# Fitting an antibody to Cas2

A protein surface that mixes nonpolar side chains, charged groups and exposed backbone poses a chemical problem: a binder must cover the oily parts without leaving buried polar groups unpaired. Here that surface belongs to the CRISPR-associated endoribonuclease Cas2 from Bacillales, and the binder is an antibody Fv.

Target sequence: MRLIVMFDLPVQSSADQRNYRKFKKFLHINGYSMVQYSIYSKIVMNHSALQFQKKKLQVNLPTKGHITSLLVTEKQFANMEQHNRPVRQEEQIDTVERTIEL

Starting antibody: VH: QVQLVQSGAEVKKPGASVKVSCKGSGYNFSYYFIHWVRQAPGQRLEWIGEILPLFGVAKYNQKFKGRVTLTVDISASTAYMELSSLRSEDTAVYYCARNKSIAISILDIWGQGTLVTVSS VL: DVVMTQSPLSLPVTPGEPASISCRSSQSLVSSSGYAYLNWYLQKPGQSPQLLIYGASDRASGVPDRFSGSGSGTDFTLKISRVEAEDVGVYYCMQSLFSPYTFGQGTKVEIK

Predicted complex (target, then binder):
Amino acid sequence: MRLIVMFDLPVQSSADQRNYRKFKKFLHINGYSMVQYSIYSKIVMNHSALQFQKKKLQVNLPTKGHITSLLVTEKQFANMEQHNRPVRQEEQIDTVERTIEL
Amino acid sequence: QVQLVQSGAEVKKPGASVKVSCKGSGYNFSYYFIHWVRQAPGQRLEWIGEILPLFGVAKYNQKFKGRVTLTVDISASTAYMELSSLRSEDTAVYYCARNKSIAISILDIWGQGTLVTVSS
Amino acid sequence: DVVMTQSPLSLPVTPGEPASISCRSSQSLVSSSGYAYLNWYLQKPGQSPQLLIYGASDRASGVPDRFSGSGSGTDFTLKISRVEAEDVGVYYCMQSLFSPYTFGQGTKVEIK
Repeated sequence: MRLIVMFDLPVQSSADQRNYRKFKKFLHINGYSMVQYSIYSKIVMNHSALQFQKKKLQVNLPTKGHITSLLVTEKQFANMEQHNRPVRQEEQIDTVERTIEL
Repeated sequence: QVQLVQSGAEVKKPGASVKVSCKGSGYNFSYYFIHWVRQAPGQRLEWIGEILPLFGVAKYNQKFKGRVTLTVDISASTAYMELSSLRSEDTAVYYCARNKSIAISILDIWGQGTLVTVSS
Repeated sequence: DVVMTQSPLSLPVTPGEPASISCRSSQSLVSSSGYAYLNWYLQKPGQSPQLLIYGASDRASGVPDRFSGSGSGTDFTLKISRVEAEDVGVYYCMQSLFSPYTFGQGTKVEIK
């Protein structure tokens, strides 16, 4: 499973820019890899690891902005890497765990 | 210049299926959720579901589970909604809408709507 | 499902006068972060909905300052300080905290 962290953080003021860089640094240090701008992913092996990472994220949230996490399967993540491949019906998951973090 | 352009009106018989397309332009199509919302004549707006094109991951209003399928073709910058086993109460205008934010649901750009009429 | 209840359902107004629309939810729309997951849309006659307000009080790009939103918890209000002829249409509140996302009944604003 992969924990996807998606965020929309303000960057207008100097304080906002510092908070933005601090949060990105937190993600990087904690083993997240950038998928696209403001979208980061980390492999989580089991439910306990997922809960640990969610708690760690909660204590490191910036003071402003919006942060959502999304749990995806390795199949769904691999689909993202295959840009021109149609999604087969057995690969479509109609229920996802999406959590509002901030 | 951000736009969502939907396919044309459809007339269907009960029991048939319909597939509505929604083509996005002027932005990074794969990055933003696309939502589907319908409006029956004289009724309130009703949320159908959402899809994130980047992962092909969809979430549905349980009212439509088993009848609706959301898909995307990233290379064509197009989202699709397919509704099967049509009934007369599915007669509505179907809208696609872009979510402004990757993190929260704010529907800032809407397609022009697609009228689907289900009649025998 | 979260029930969204608007009042009034019909609102005839004189141009230049204020208008006020109430929206009430069956559950609090404020998350642990303090953000209110309440949006307002206007559907003008024959058109698609357009975003007016998000986060209960933030105006969308291009929306005039005569539109303002307020409220928290379960009670929300949209105000138009001076109604103009172009403001006619149906106003909807929408919650986006709990799946499925749900809309109010709509408030039809028209010139009397």

All structures and binding outcomes here are predictions from modeling, not measurements. Antibody residues carry H: or L: for the heavy or light chain and are numbered sequentially along each; unprefixed residues belong to Cas2. Each design is made from and compared with the template, the best antibody so far.

## Design 1

What happens when H:Asn28Thr in CDR-H1 is combined with H:Ser101Arg in CDR-H3?

Predicted binding is about the same, so the starting antibody remains the template. H:Asn28 grazes Gln36, whereas threonine has no lasting partner. Arginine replaces the serine's hydrogen bond to Asp8 with a salt bridge. The antibody shifts, bringing H:Ile102 against Phe7 and letting the backbones of H:Ile102 and H:Ala103 hydrogen-bond to Asp8. These additions look useful, yet the pair yields no net gain.

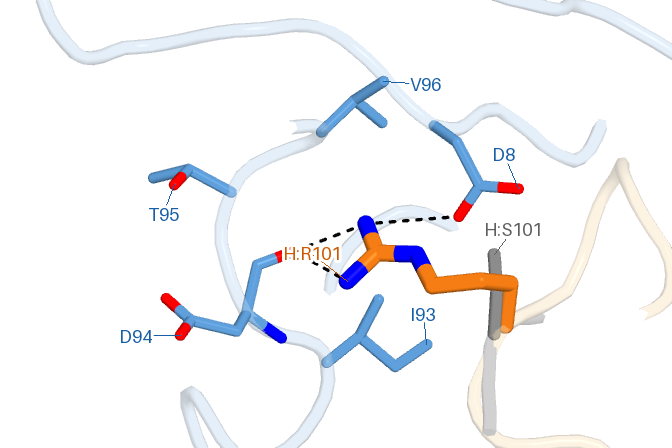
H:Ser101Arg near Asp8, Ile93 and Asp94, with the old side chain overlaid in gray, the new one in orange and target residues in blue. The close-ups each come from a single predicted structure, whose polar contacts are dashed; only those that persist from model to model count as bonds in the text.

## Design 2

How does H:Lys59Glu in CDR-H2 fare alongside L:Tyr101Trp in CDR-L3?

The pair is computed to be strongly unfavorable and is dropped. Neither original residue steadily touches Cas2, and the variant cannot be placed reliably on the target. Lost contacts therefore offer no explanation, although a reversed charge or a larger ring might disturb the antibody's own loops.

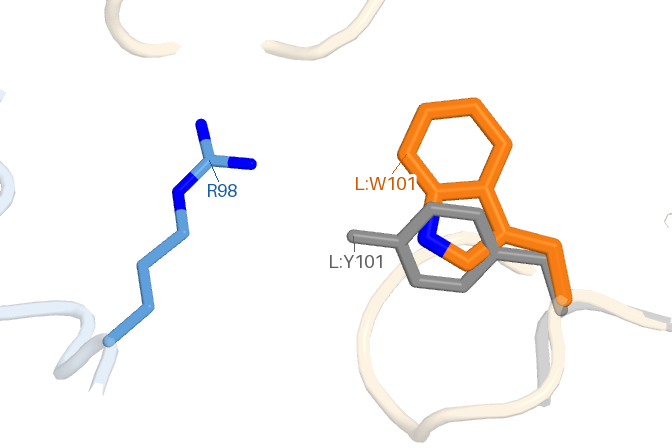
L:Tyr101Trp overlaid on the template's pose, near target Arg98.

## Design 3

What follows from pairing H:Tyr32Trp in CDR-H1 with H:Ser101Arg in CDR-H3?

This design is predicted to bind more tightly and becomes the template. H:Tyr32 has no steady contact, but the larger tryptophan reaches Gln92. Arginine lies against Asp8 in place of the serine's hydrogen bond. As in Design 1, the pose shifts, H:Ile102 meets Phe7, and the CDR-H3 backbone gains hydrogen bonds to Asp8. That comparison suggests the tryptophan matters, though neither mutation is tested alone.

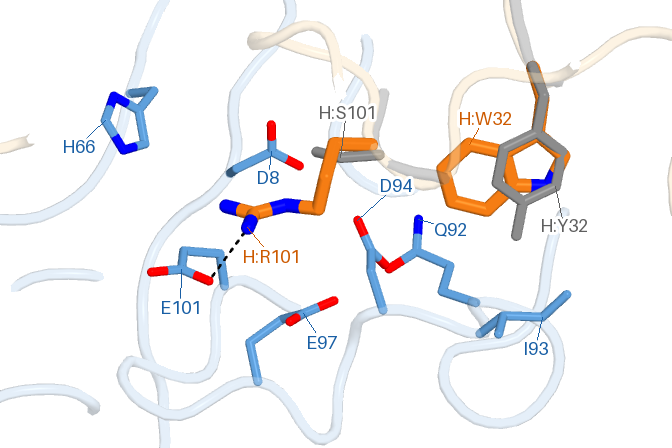
H:Ser101Arg and H:Tyr32Trp with target residues including Asp8, Gln92 and Ile93.

## Design 4

What is the effect of H:Arg101Gly in CDR-H3 with the framework mutation L:Tyr54Phe?

Binding is predicted to be much weaker, and the template stands. Glycine keeps only a trace of the arginine's contact with Asp8, and H:Ala103 no longer rests against that aspartate in the shifted pose. Phenylalanine lacks the tyrosine hydroxyl, and the hydrogen bond to Glu97 disappears. Either loss could matter, as could the flexibility glycine brings to a loop.

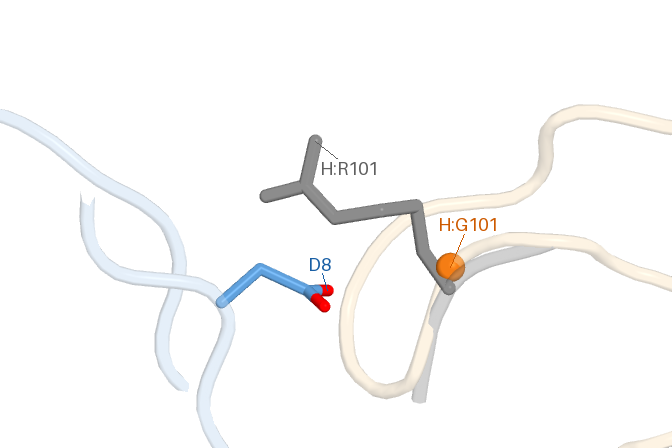
H:Arg101Gly beside Asp8, with the template overlaid on the new pose.

## Design 5

How does CDR-H3 respond to H:Ile104Pro?

The mutation is computed to be highly unfavorable, so isoleucine stays. In the template it leans on His66, in a target strand; with proline, no dependable complex emerges. Proline restricts the backbone and removes its amide hydrogen, which may distort a loop lying close to Asp8.

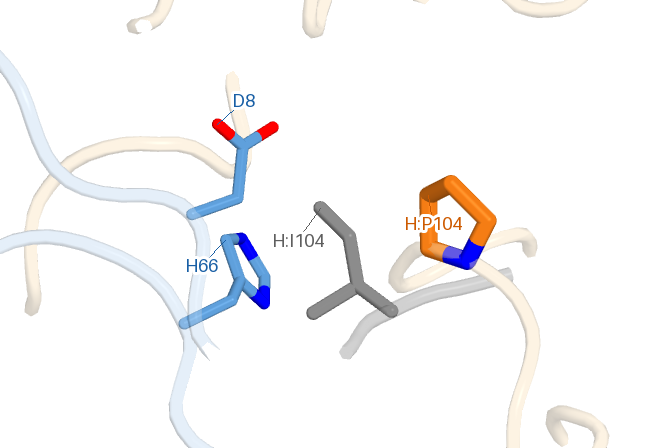
H:Ile104Pro with Asp8 and His66.

## Design 6

What do H:Leu54Thr in CDR-H2 and H:Lys100His in CDR-H3 do together?

The variant is predicted to bind far more weakly and is set aside. H:Leu54 sits against Met80 on a target helix, while H:Lys100 only brushes Glu97. The new residues' contacts are uncertain because the variant has no reliable placement. A short, polar threonine plausibly suits methionine less well than leucine does, but the histidine may share the blame.

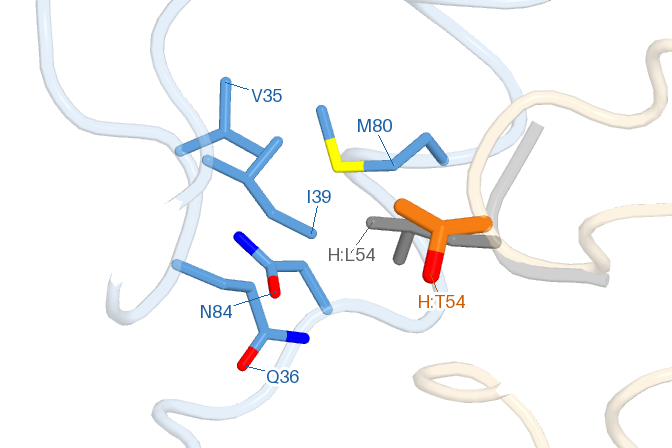
H:Leu54Thr overlaid on the template's pose, near Ile39, Met80 and Asn84.

## Design 7

How does H:Phe55Leu in CDR-H2 compare with the template?

It is predicted to bind much more weakly, and phenylalanine is retained. The ring nestles among Ile4, Val72, Phe77 and Met80, a hydrophobic patch formed by strands and a helix. The leucine variant finds no convincing pose. Since leucine is also nonpolar, the patch appears to need the ring's size or flat shape as well as its oiliness.

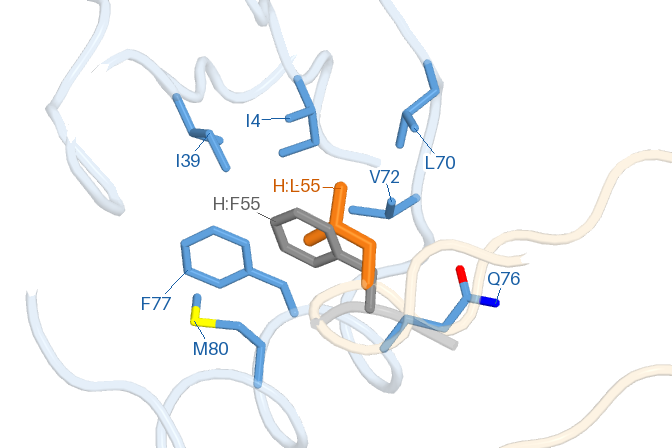
H:Phe55Leu overlaid on the template's pose, among Ile4, Val72, Phe77 and Met80.

## Design 8

What comes of L:Tyr54Lys in the framework plus L:Asp58Trp in CDR-L2?

The combination is computed to be very unfavorable and is not kept. In the template, L:Tyr54 hydrogen-bonds to Glu97 and L:Asp58 lightly touches target Arg98. Lysine could in principle pair with glutamate, and tryptophan could stack on arginine, but no trustworthy structure supports either idea. Complementary groups help only when geometry lets them meet.

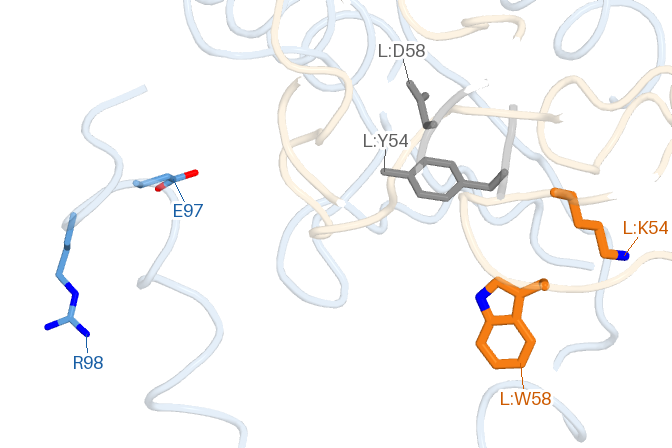
L:Tyr54Lys and L:Asp58Trp with target Glu97 and Arg98.

## Design 9

What difference does L:Ser33Thr make in CDR-L1?

Much weaker binding is predicted, so the template keeps serine. That serine has no persistent target contact in this template, and the variant's position on Cas2 is unresolved. The contacts do not explain why an added methyl group costs so much.

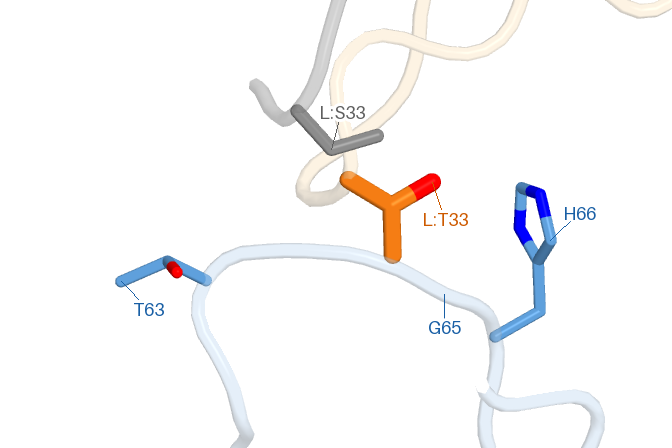
L:Ser33Thr overlaid on the template's pose, near Thr63, Gly65 and His66.

## Design 10

How does the antibody fare with H:Tyr31Ile in CDR-H1?

It is predicted to bind far more weakly, and the mutation is discarded. Tyrosine touches Gln36, Tyr37, Ile39 and Val87 and hydrogen-bonds to the Tyr37 backbone. The isoleucine complex cannot be modeled with confidence. Isoleucine offers neither a broad ring nor a hydroxyl, so it probably gives up both kinds of interaction.

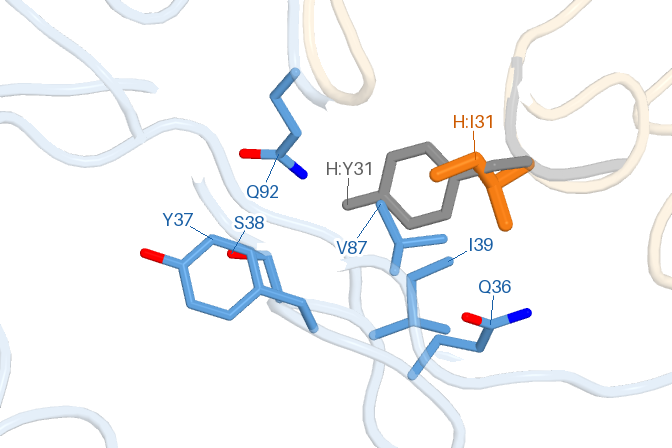
H:Tyr31Ile overlaid on the template's pose, beside Gln36, Tyr37, Ile39 and Val87.

## Design 11

What does L:Phe98His in CDR-L3 do?

The mutation is computed to be favorable and joins the template. Neither phenylalanine nor histidine makes steady contact with Cas2, so direct interactions do not account for the gain. A smaller, more polar ring might suit the local environment within the antibody, but that is conjecture.

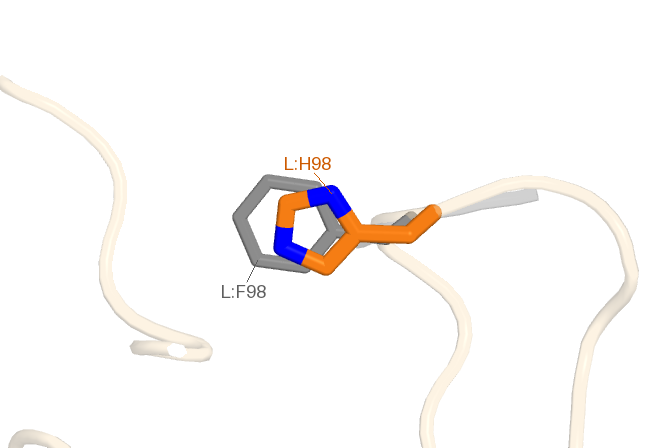
L:Phe98His, with no target residue close enough to be drawn.

## Design 12

Where does H:Asn28Asp in CDR-H1, together with L:Asp58Tyr in CDR-L2, leave the design?

It is predicted to bind much more weakly, and neither mutation carries forward. H:Asn28 skims Arg85, Val87 and Glu91, while L:Asp58 has no regular partner in this template. The variant lacks a reliable pose. A new negative charge near Glu91 could be unwelcome, but Arg85 is also close, and the tyrosine's role cannot be separated.

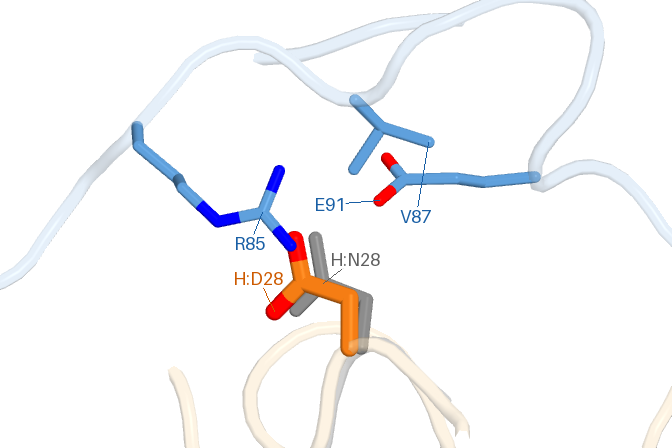
H:Asn28Asp overlaid on the template's pose, near Arg85, Val87 and Glu91.

## Design 13

What results from H:Leu54Val in CDR-H2 and L:Tyr54Lys in the framework?

This pair is computed to be strongly unfavorable, leaving the template unchanged. H:Leu54 reaches Met80 and Asn84, whereas the shorter valine keeps only Met80. The pose shifts, and H:Tyr31 trades its hydrogen bond to the Tyr37 backbone for one to Asn84. Neither light-chain residue holds a target contact here. Shortening H:Leu54 may be costly, consistent with Design 6, but L:Tyr54Lys also appears in the unfavorable Design 8.

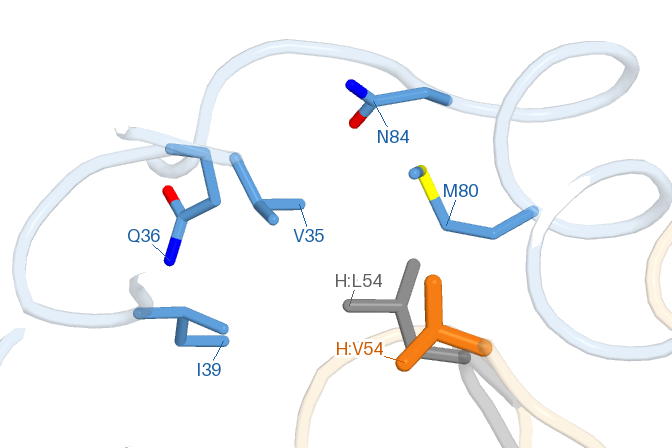
H:Leu54Val with target residues including Ile39, Met80 and Asn84.

## Design 14

What happens when H:Trp32Tyr in CDR-H1 accompanies H:Ile104Arg in CDR-H3?

Predicted binding becomes far weaker, and both mutations are dropped. In this template H:Trp32 rests on Ile93, while H:Ile104 touches His66 and hydrogen-bonds to Asp8 through its backbone. The variant has no well-defined placement. Returning to tyrosine may reduce coverage of Ile93, and a long, charged arginine may fit poorly beside His66.

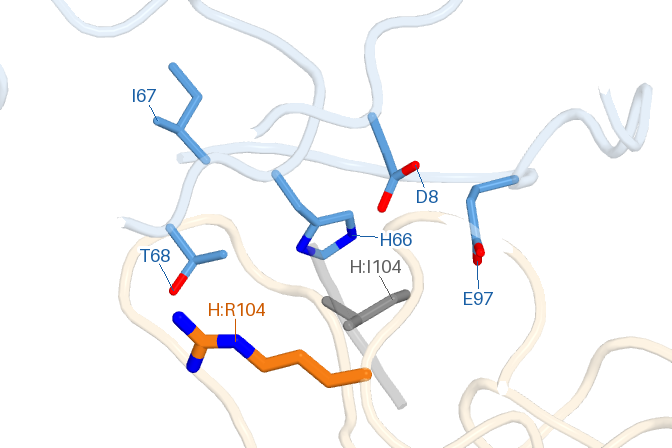
H:Ile104Arg overlaid on the template's pose, near Asp8, His66 and Glu97.

## Design 15

How do H:Ile102Lys in CDR-H3 and L:Tyr35Lys in CDR-L1 affect the design?

Together they are computed to be highly unfavorable, so the template holds. H:Ile102 fits against Met6, Phe7 and Ile39 while its backbone bonds to Asp8, and L:Tyr35 lies against His66. No credible complex is obtained with the lysines. Burying a charge among nonpolar strand residues is likely to be costly, though losing the ring beside His66 could also contribute.

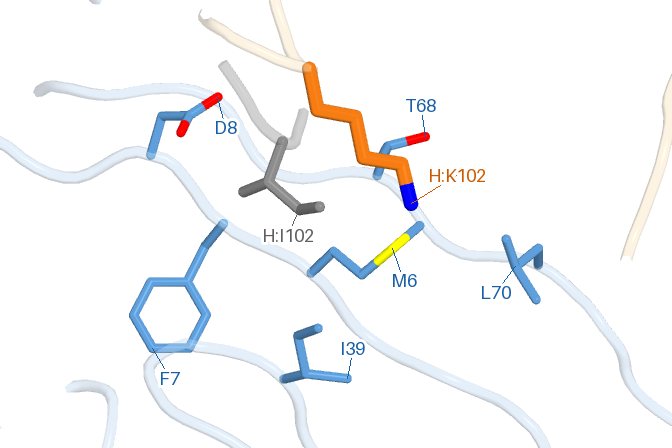
H:Ile102Lys overlaid on the template's pose, among Met6, Phe7, Asp8 and Ile39.

## Design 16

What is the outcome of H:Phe55Asn in CDR-H2 with L:Asp58Glu in CDR-L2?

The design is predicted to bind much more weakly and is not adopted. H:Phe55 contacts Ile4, Ile39, Val72, Phe77 and Met80, whereas L:Asp58 has no steady partner. The variant's pose is uncertain. Putting a small polar amide in the hydrophobic patch is the likelier cause, since replacing this ring alone is already damaging in Design 7.

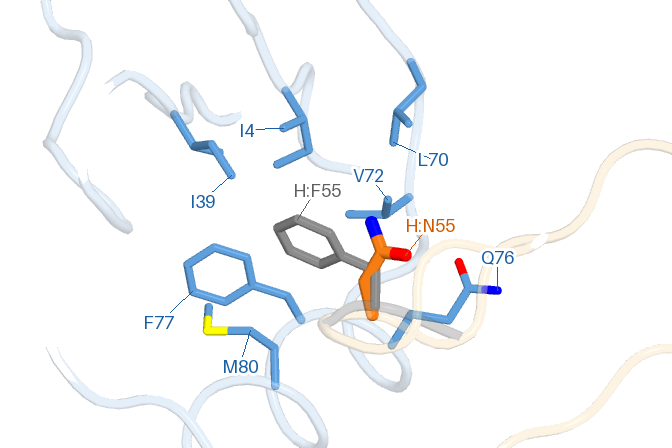
H:Phe55Asn overlaid on the template's pose, among Ile4, Ile39, Val72, Phe77 and Met80.

## Design 17

How does H:Val57Tyr in CDR-H2 fare with H:Arg98Lys in CDR-H3?

Tighter binding is predicted, and this design becomes the template. Valine touches Val72 and Gln76; tyrosine instead lies against Leu70, a nonpolar strand residue suited to an aromatic face. Lysine gives up the faint contact between H:Arg98 and Ile93, while H:Arg101 gains contact with that isoleucine. Either rearrangement could supply the benefit, since neither mutation is tested separately.

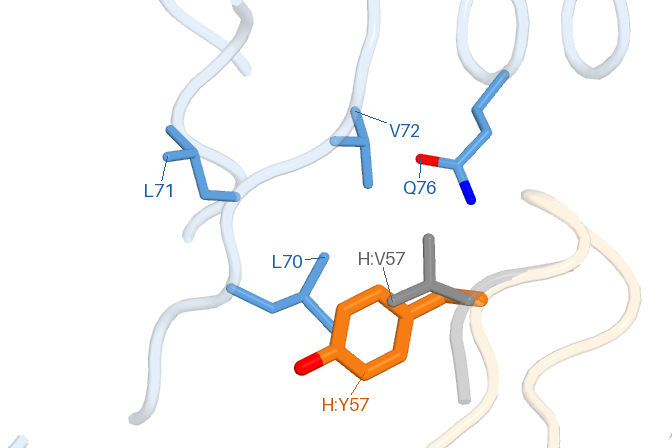
H:Val57Tyr with Leu70, Leu71, Val72 and Gln76.

## Design 18

What do H:Arg101Lys and H:Ile104Tyr, both in CDR-H3, bring?

They are computed to be very unfavorable, and the template is retained. H:Arg101 lies along Asp8 and Ile93 and hydrogen-bonds to the Asp94 backbone, while H:Ile104 meets His66. The variant cannot be positioned reliably. Lysine preserves the charge but lacks arginine's flat hydrogen-bonding group, and tyrosine may crowd the loop; either could explain the loss.

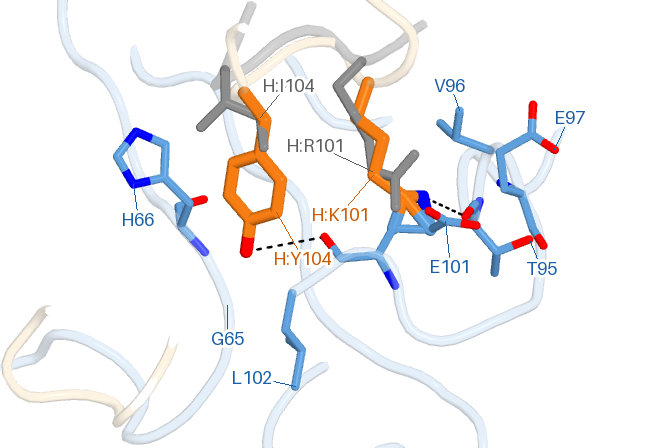
H:Arg101Lys and H:Ile104Tyr with target residues including His66, Thr95 and Glu97.

## What this target wants from a binder

Design 17 is the best overall and is predicted to bind far more tightly than the starting antibody. It carries H:Tyr32Trp, H:Val57Tyr, H:Arg98Lys, H:Ser101Arg and L:Phe98His, and its interface is modeled with confidence.

Final antibody: VH: QVQLVQSGAEVKKPGASVKVSCKGSGYNFSYWFIHWVRQAPGQRLEWIGEILPLFGYAKYNQKFKGRVTLTVDISASTAYMELSSLRSEDTAVYYCAKNKRIAISILDIWGQGTLVTVSS VL: DVVMTQSPLSLPVTPGEPASISCRSSQSLVSSSGYAYLNWYLQKPGQSPQLLIYGASDRASGVPDRFSGSGSGTDFTLKISRVEAEDVGVYYCMQSLHSPYTFGQGTKVEIK

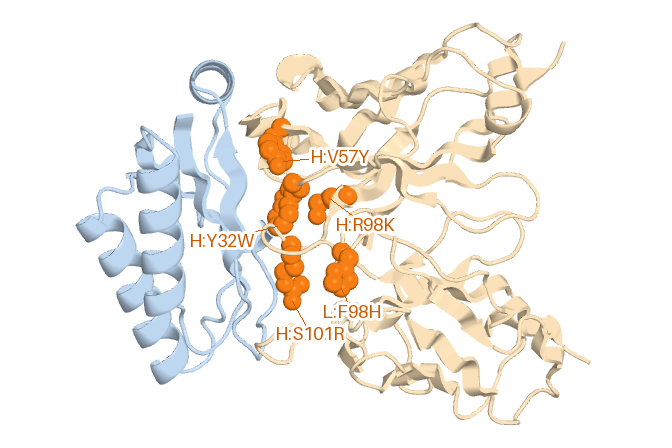
The whole final complex, with Cas2 in pale blue, the antibody in pale orange and side chains that differ from the start as orange spheres.

The predictions favor an interface carried mainly by the heavy chain. In CDR-H2, they favor the aromatic H:Phe55 in the patch around Ile4, Val72, Phe77 and Met80, flanked by nonpolar H:Leu54 on Met80 and H:Tyr57 on Leu70. In CDR-H1, H:Tyr31 supplies a ring and a hydrogen bond to the Tyr37 backbone, while H:Trp32 covers Ile93.

In CDR-H3, the preferred arrangement puts H:Arg101 beside Asp8, followed by nonpolar H:Ile102, H:Ala103 and H:Ile104 against the target's strands, with backbone hydrogen bonds satisfying Asp8. The light chain adds L:Tyr35 at His66 and the small L:Ser33 at Thr99, and L:His98 is favored without any steady target contact.

Single mutations argue most clearly against replacing the rings of H:Tyr31 and H:Phe55 with aliphatic side chains, putting proline in place of H:Ile104, or exchanging L:Ser33 for threonine. Paired mutations suggest, less firmly, that a binder should also avoid shortening H:Leu54, replacing H:Arg101 or L:Tyr54, and putting charged side chains in the nonpolar stretch of CDR-H3.